# Fitting a nanobody to an acidic helix and a glycine loop

How do you grip a surface where leucines and valines sit among carboxylates? Nonpolar side chains favor burial, while acids are costly to strip of water without a polar partner. That is the problem at this site on nucleoid-associated protein ENM58_09580, from an Armatimonadota bacterium.

Target: MRSLLQQLLMRKALHLQERIAELQKELEQTKVEGTAGGGVVKVIASASGEILEVKISKELLKPEELELLEDLVLVAVRDALAKAQEASASKWQTMLSELGIPTDLLFGGSPR

Starting nanobody: QVQLAESGGGLVQPGGSLRLSCSASGGIDRLYAMGWYRQAPGKQRELVASIFIAIKDKTNYADSVKGRFTISRDNVEKRVYLEMNNLKPEDTAVYYCNAQIGRDEYWGQGTQVTVSS

Modelled complex:
Amino acid sequence: MRSLLQQLLMRKALHLQERIAELQKELEQTKVEGTAGGGVVKVIASASGEILEVKISKELLKPEELELLEDLVLVAVRDALAKAQEASASKWQTMLSELGIPTDLLFGGSPR
Amino acid sequence: QVQLAESGGGLVQPGGSLRLSCSASGGIDRLYAMGWYRQAPGKQRELVASIFIAIKDKTNYADSVKGRFTISRDNVEKRVYLEMNNLKPEDTAVYYCNAQIGRDEYWGQGTQVTVSS
Repeated sequence: MRSLLQQLLMRKALHLQERIAELQKELEQTKVEGTAGGGVVKVIASASGEILEVKISKELLKPEELELLEDLVLVAVRDALAKAQEASASKWQTMLSELGIPTDLLFGGSPR
Repeated sequence: QVQLAESGGGLVQPGGSLRLSCSASGGIDRLYAMGWYRQAPGKQRELVASIFIAIKDKTNYADSVKGRFTISRDNVEKRVYLEMNNLKPEDTAVYYCNAQIGRDEYWGQGTQVTVSS
């Protein structure tokens, strides 16, 4: 028969596992937007790091402007991925704080 | 090297007007866009207005400033202007000039705009 301490630890572990699974679903459903050229290219990503959509202004669809298009898409993708990483870190930190887990141990120090 | 120089900030009463100016110099051969962002204390930097030079000066505005702010540029001088009319206290922020040159973004030092009675 399990001790009371073992039952408490088992229940805490199951709760953490449930919260992690919920967070992973939340990250997949959380969208962020990267942009370039003041919005002529927009990239939608999930906080889980998946690129979901690329929106390009029709004015960029000129054969002679291929370098312009490539540059702006690269910038927008970089921006979207950076924002996705920020959103993920923020949601992880919030979840761990709600569970009373010190975030210093996971992020290597105090937030800056 | 690329440099952006802002001017025109200051203190103004609610309902007043200001005109910001930004000039770009240096290696600006692939200058695609210029614009203005702002950051109030304790808030994230946000787009105010942009002008996409490479595509016929297409403009974009934040919803909070539409109808009050106008971005324009001097084609010869590589300079952009932000005309700010009917200013409100919530427009108080440091305003930053921004330029997209090739794959890189460049930022000015910022100019303070304060709207206070």

Numbering is sequential along each chain, with no antibody scheme. Every structure and binding effect here is computed from a model's assessment of the interface, and none is measured. Each mutant is made from and compared with the parent, the best design so far.

## Phenylalanine 52 to methionine, glycine 102 to lysine

Basically, this pair pushes predicted binding upward. In CDR2, Met52 keeps the target's Gly37 and Val40 but gives up Leu60, Leu68 and Leu72. In CDR3, Gly102 only grazed target Asp71, whereas Lys102 forms a salt bridge with Glu67. The charge pair may outweigh the lost packing, but neither change is isolated. Both carry forward.

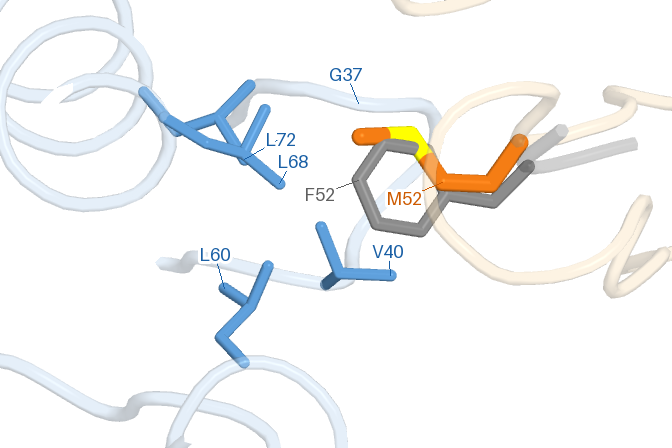
Phenylalanine 52 to methionine near target Val40, Leu60, Leu68 and Leu72, with the old side chain gray, the new orange and the target blue. Only one of the repeated predictions is pictured each time, with dashes for its possible hydrogen bonds; the text follows the consensus of the predictions, so the two can differ.

## Lysine 102 to histidine, arginine 103 to tyrosine

This combination is a large predicted loss for binding. His102 trades the target Glu67 salt bridge for a hydrogen bond to Asp71. Tyr103 still packs on Asp71 and Leu74, but lacks arginine's salt bridge to Asp71 and backbone hydrogen bond to Arg78. Removing two positive charges beside an acidic helix plausibly contributes.

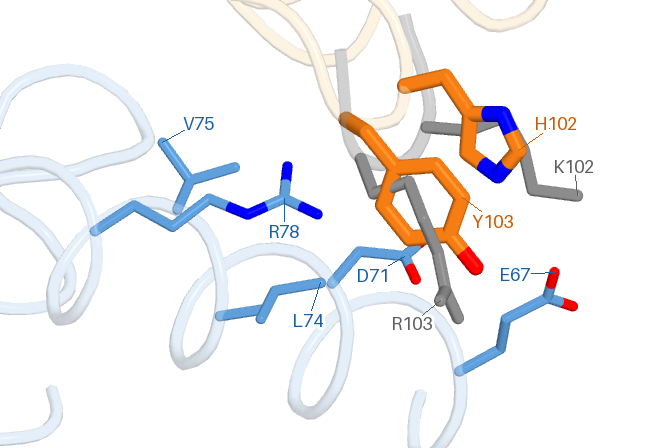
Lysine 102 to histidine and arginine 103 to tyrosine, with target Glu67, Asp71, Leu74 and Arg78.

## Isoleucine 55 to histidine

The binder bearing this CDR2 change is predicted to underperform the parent. Ile55 packs on target Glu59 and Leu60. Histidine leaves Leu60, touches Glu59 and Lys62, and hydrogen-bonds to Glu65 and the Glu59 backbone. Exposed hydrogen bonds compete with water and may not repay the lost hydrophobic contact.

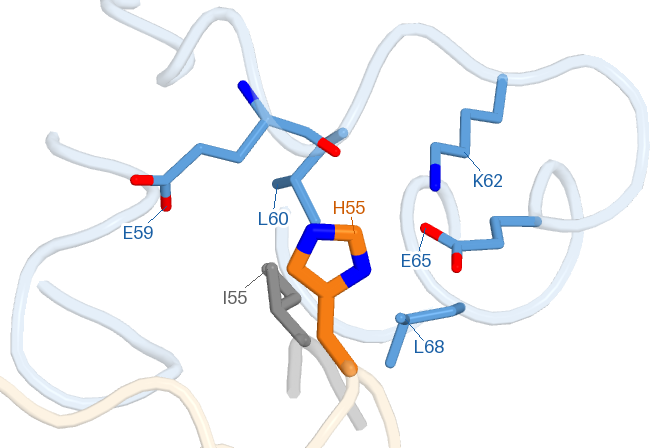
Isoleucine 55 to histidine, with target Glu59, Leu60, Lys62 and Glu65.

## Serine 50 to proline, alanine 54 to tyrosine

Predicted binding with these CDR2 changes worsens. Pro50 presses on target Gly38, which serine only brushed, and Tyr54 contacts Leu68 just as alanine did. The binder's framework Asn60 loses its hydrogen bond to the Gly38 backbone. Either proline's rigidity or tyrosine's bulk could be responsible.

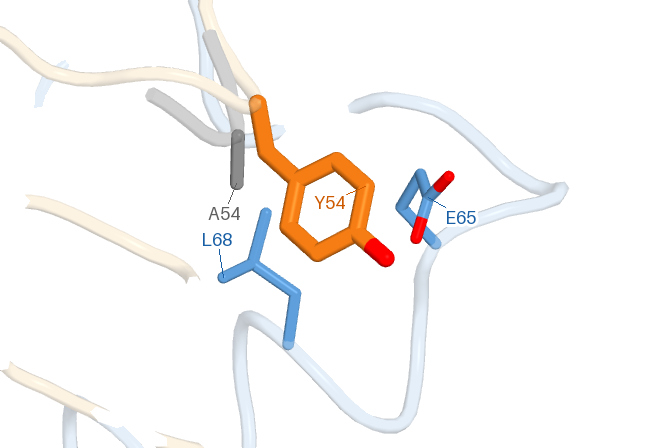
Alanine 54 to tyrosine, with target Glu65 and Leu68.

## Arginine 103 to proline

Basically, proline here pushes predicted binding downward. It only skims target Asp71 and Val75, surrendering arginine's packing on Asp71 and Leu74, its salt bridge and its backbone bond to Arg78. The ring is probably too short to lie along the helix, and may also reshape CDR3.

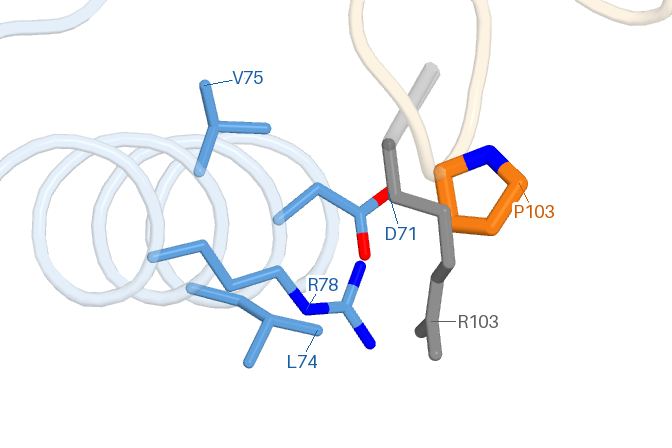
Arginine 103 to proline, with target Asp71, Leu74, Val75 and Arg78.

## Tyrosine 32 to histidine

This CDR1 change is a predicted loss for binding. Like tyrosine, histidine packs on target Leu68 and Asp71 and hydrogen-bonds to Asp71, so its own contacts don't explain the result. Elsewhere, the binder's Lys102 loses its Glu67 salt bridge and Arg30 switches from Glu65 to Glu67.

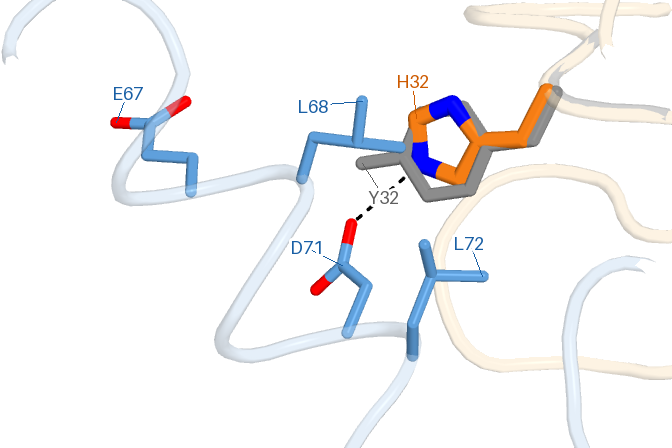
Tyrosine 32 to histidine, with target Glu67, Leu68 and Asp71.

## Lysine 58 to leucine, lysine 102 to glycine

The binder bearing both changes is predicted to perform like the parent, which stays. In CDR2, Leu58 drops lysine's salt bridge to target Glu59 but packs on Glu59 and Val40. Gly102 gives up Glu67, while the binder's Arg30 moves from Glu65 to pair with Glu67 and Asp71. Gains and losses may be cancelling.

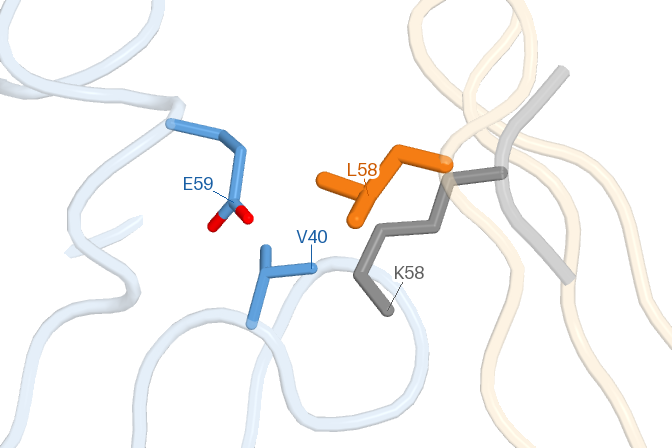
Lysine 58 to leucine, with target Val40 and Glu59.

## Serine 50 to alanine, glutamate 105 to aspartate

Predicted binding with this pair holds, and the parent is unchanged. Ala50, like serine, hardly touches the target's glycine loop. In CDR3, the shorter Asp105 mostly withdraws from target Val75, suggesting that glutamate's packing there is worth little.

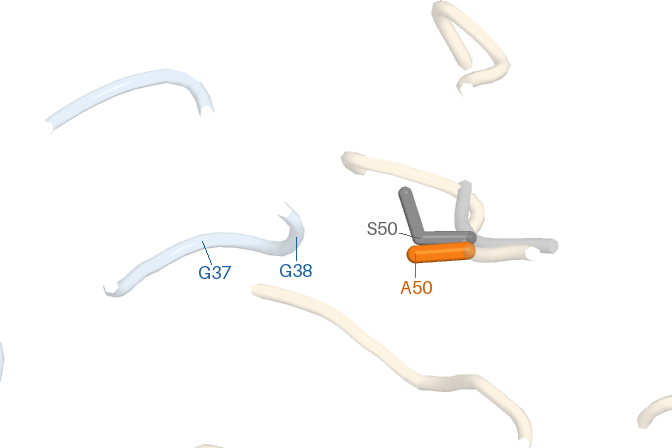
Serine 50 to alanine, with target Gly37 and Gly38.

## Tyrosine 32 to leucine

Basically, leucine here pushes predicted binding sharply downward. No reliable pose emerges, so there are no new contacts to inspect. Leucine cannot supply tyrosine's hydrogen bond to target Asp71, though that alone may not explain such a large drop.

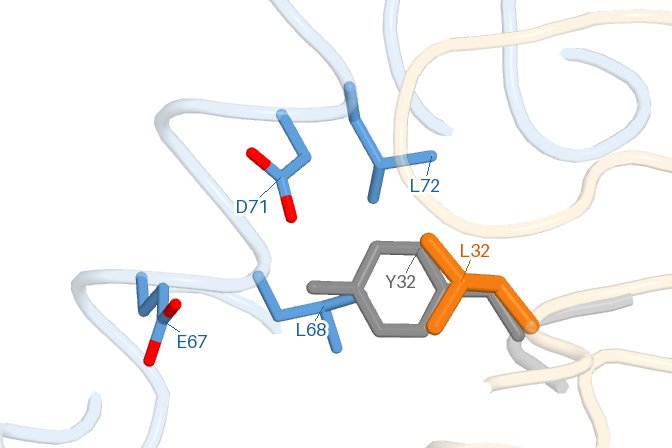
Tyrosine 32 to leucine, with target Leu68 and Asp71.

## Tyrosine 32 to tryptophan

Tryptophan is a predicted loss for binding. It keeps tyrosine's packing and target Asp71 hydrogen bond, and also reaches Glu67. However, the binder's Asn60 loses the Gly38 backbone and Arg30 loses Glu65. The larger ring may shift how the nanobody sits.

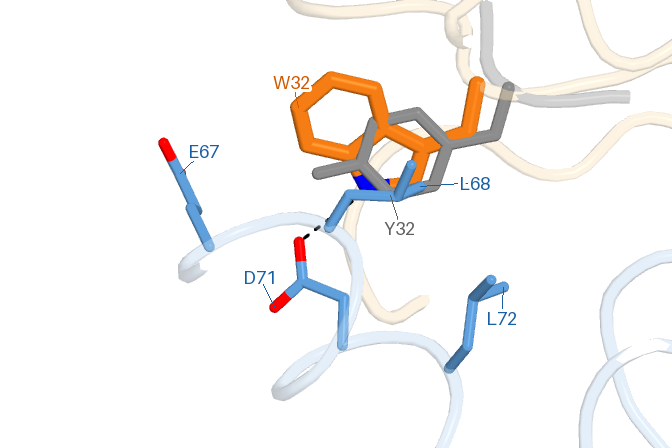
Tyrosine 32 to tryptophan, with target Glu67, Leu68 and Asp71.

## Arginine 103 to lysine

The binder bearing Lys103 is predicted to match the parent, so arginine stays. The salt bridge to target Asp71 disappears, but the packing on Asp71 and Leu74 and the backbone bond to Arg78 survive. A long, positive side chain and that backbone contact seem to matter more than the specific ion pair.

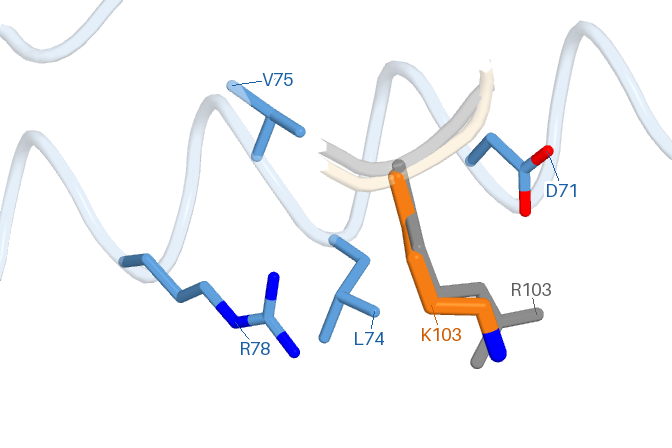
Arginine 103 to lysine, with target Asp71, Leu74 and Arg78.

## Tyrosine 32 to glycine, methionine 52 to leucine

Predicted binding with these changes worsens greatly, and the model finds no dependable placement. Glycine removes the ring that lay on target Leu68 and Asp71, while leucine alters the side chain facing Gly37 and Val40. The other position 32 mutants make glycine a suspect, but the effects can't be separated.

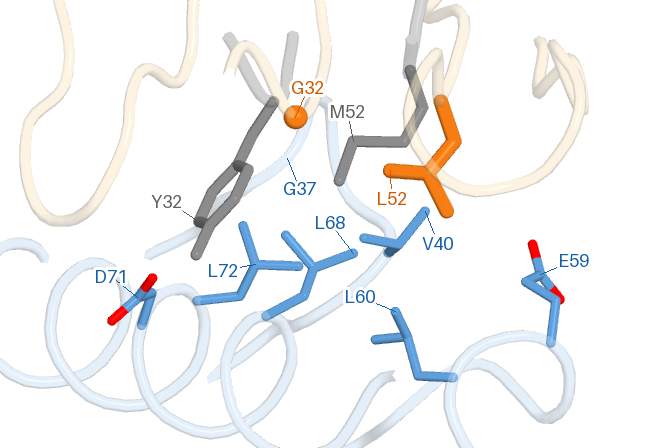
Tyrosine 32 to glycine and methionine 52 to leucine, with target Gly37, Val40, Leu68 and Asp71.

## Tyrosine 32 to valine

Basically, valine pushes predicted binding downward. It still touches target Leu68 but loses both the packing and the hydrogen bond at Asp71, and the binder's Lys102 lets go of Glu67. A short hydrocarbon apparently serves only the nonpolar half of this spot.

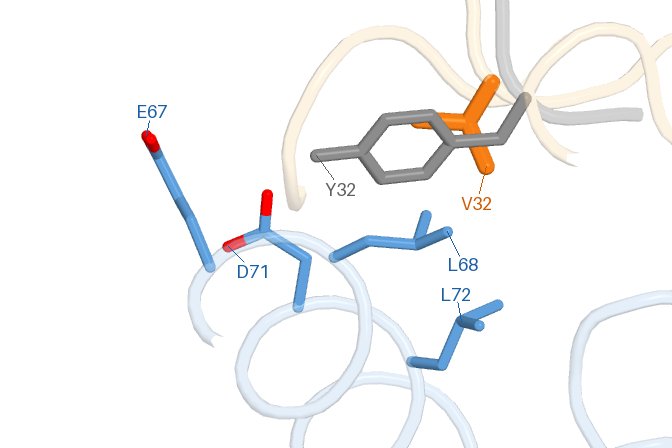
Tyrosine 32 to valine, with target Glu67, Leu68 and Asp71.

## Tyrosine 32 to isoleucine

Isoleucine is a predicted loss for binding. Of tyrosine's target partners it keeps only Leu68. The binder's Arg30 and Lys102 lose their salt bridges, and its Glu105 approaches the like-charged target Asp79. The contacts don't reveal why leucine fares so much worse than this isomer.

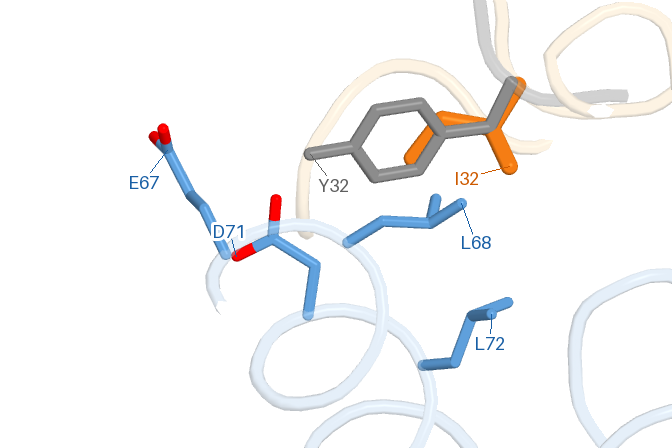
Tyrosine 32 to isoleucine, with target Leu68 and Asp71.

## Arginine 30 to proline

The binder bearing this CDR1 change is predicted to perform like the parent and is not kept. Arginine's salt bridge to target Glu65 goes, and proline makes no lasting contact. The binder's Lys102 gains a bridge to Asp71, which may compensate. Arg30's shifting partners across mutants also suggest a loosely held side chain.

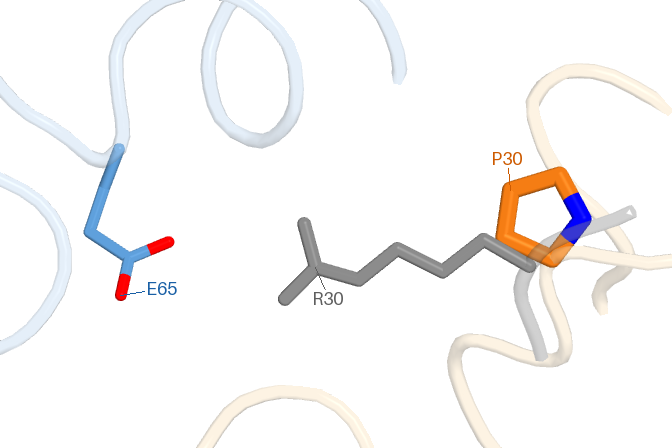
Arginine 30 to proline, with target Glu65.

## Lysine 58 to valine

Predicted binding with valine improves, and this mutant becomes the parent. Val58 still packs on target Glu59 but lacks the salt bridge, while the binder's Lys102 adds packing on Glu67. Perhaps the ion pair never repaid the cost of desolvating and restraining lysine, though the contacts leave the cause uncertain.

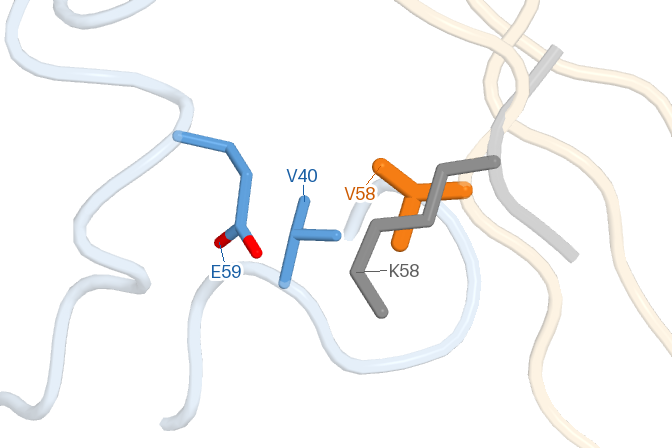
Lysine 58 to valine, with target Val40 and Glu59.

## Methionine 52 to phenylalanine

Basically, restoring phenylalanine pushes predicted binding upward, and it carries forward. The ring keeps target Gly37 and Val40 and regains Leu60, Leu68 and Leu72, probably filling this hydrophobic patch better than methionine. The binder's Ile55 shifts from Glu59 to Lys62 and Leu68, and Val58 leaves Glu59. In hindsight, the first mutant's gain likely came from Lys102, although the background now differs.

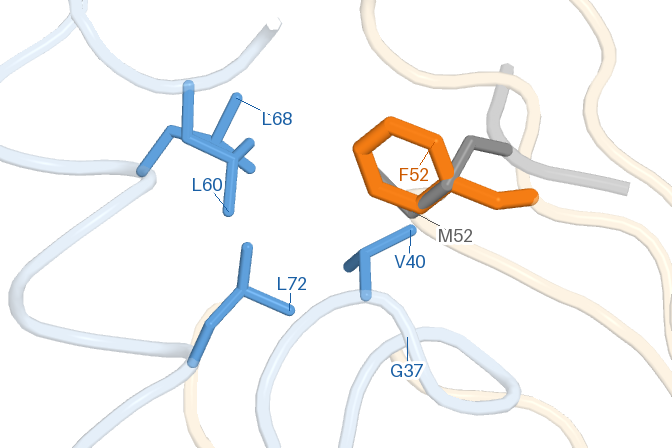
Methionine 52 to phenylalanine, with target Val40, Leu60, Leu68 and Leu72.

## Phenylalanine 52 to isoleucine, isoleucine 55 to serine

This pair is a predicted loss for binding. Ile52 retains target Gly37, Val40 and Leu68 but misses Leu60 and Leu72. Ser55 exchanges packing on Leu60, Lys62 and Leu68 for hydrogen bonds to Glu64 and, through its backbone, Glu65. Both changes uncover leucines, so either could contribute.

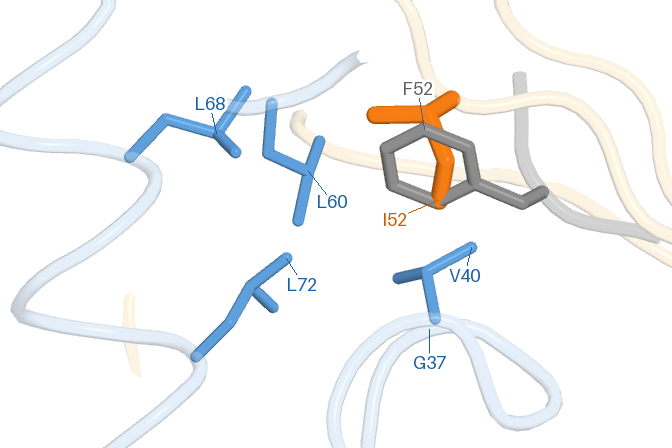
Phenylalanine 52 to isoleucine, with target Val40, Leu60, Leu68 and Leu72.

## What this target wants

The best design differs from the start by lysine 58 to valine and glycine 102 to lysine. It is predicted to bind far better, with moderate confidence in the modelled interface.

Final nanobody: QVQLAESGGGLVQPGGSLRLSCSASGGIDRLYAMGWYRQAPGKQRELVASIFIAIKDVTNYADSVKGRFTISRDNVEKRVYLEMNNLKPEDTAVYYCNAQIKRDEYWGQGTQVTVSS

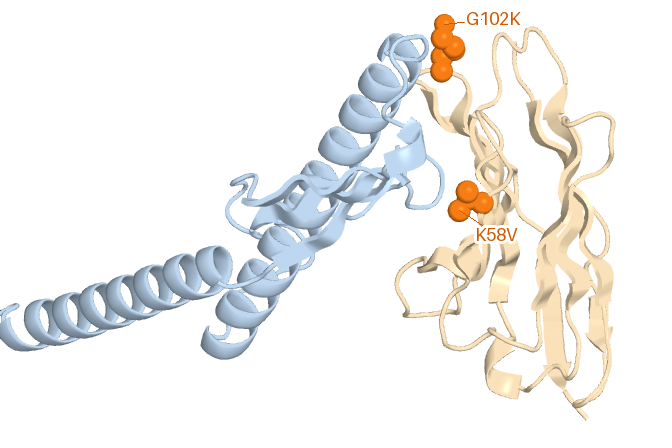
The whole final complex, with the target pale blue, the binder pale orange and the changed side chains as orange spheres.

The predictions favor a hydrophobic center built from binder Phe52, against target Val40, Leu60, Leu68 and Leu72, with nonpolar Ile55 beside it. They favor tyrosine at binder position 32, where it covers target Leu68 and hydrogen-bonds to Asp71. Every substitute tried fares worse, even those keeping both contacts.

Along the acidic helix, they favor long, positive CDR3 side chains: lysine at 102 facing target Glu67, and arginine or lysine at 103 lying over Asp71 and Leu74. Not every salt bridge counts, since binder Arg30 appears dispensable and valine is preferred to lysine at 58.

On these predictions, avoid replacing Tyr32, putting proline at 103, removing both CDR3 positive charges together, or trading the packing at 52 and 55 for exposed hydrogen bonds.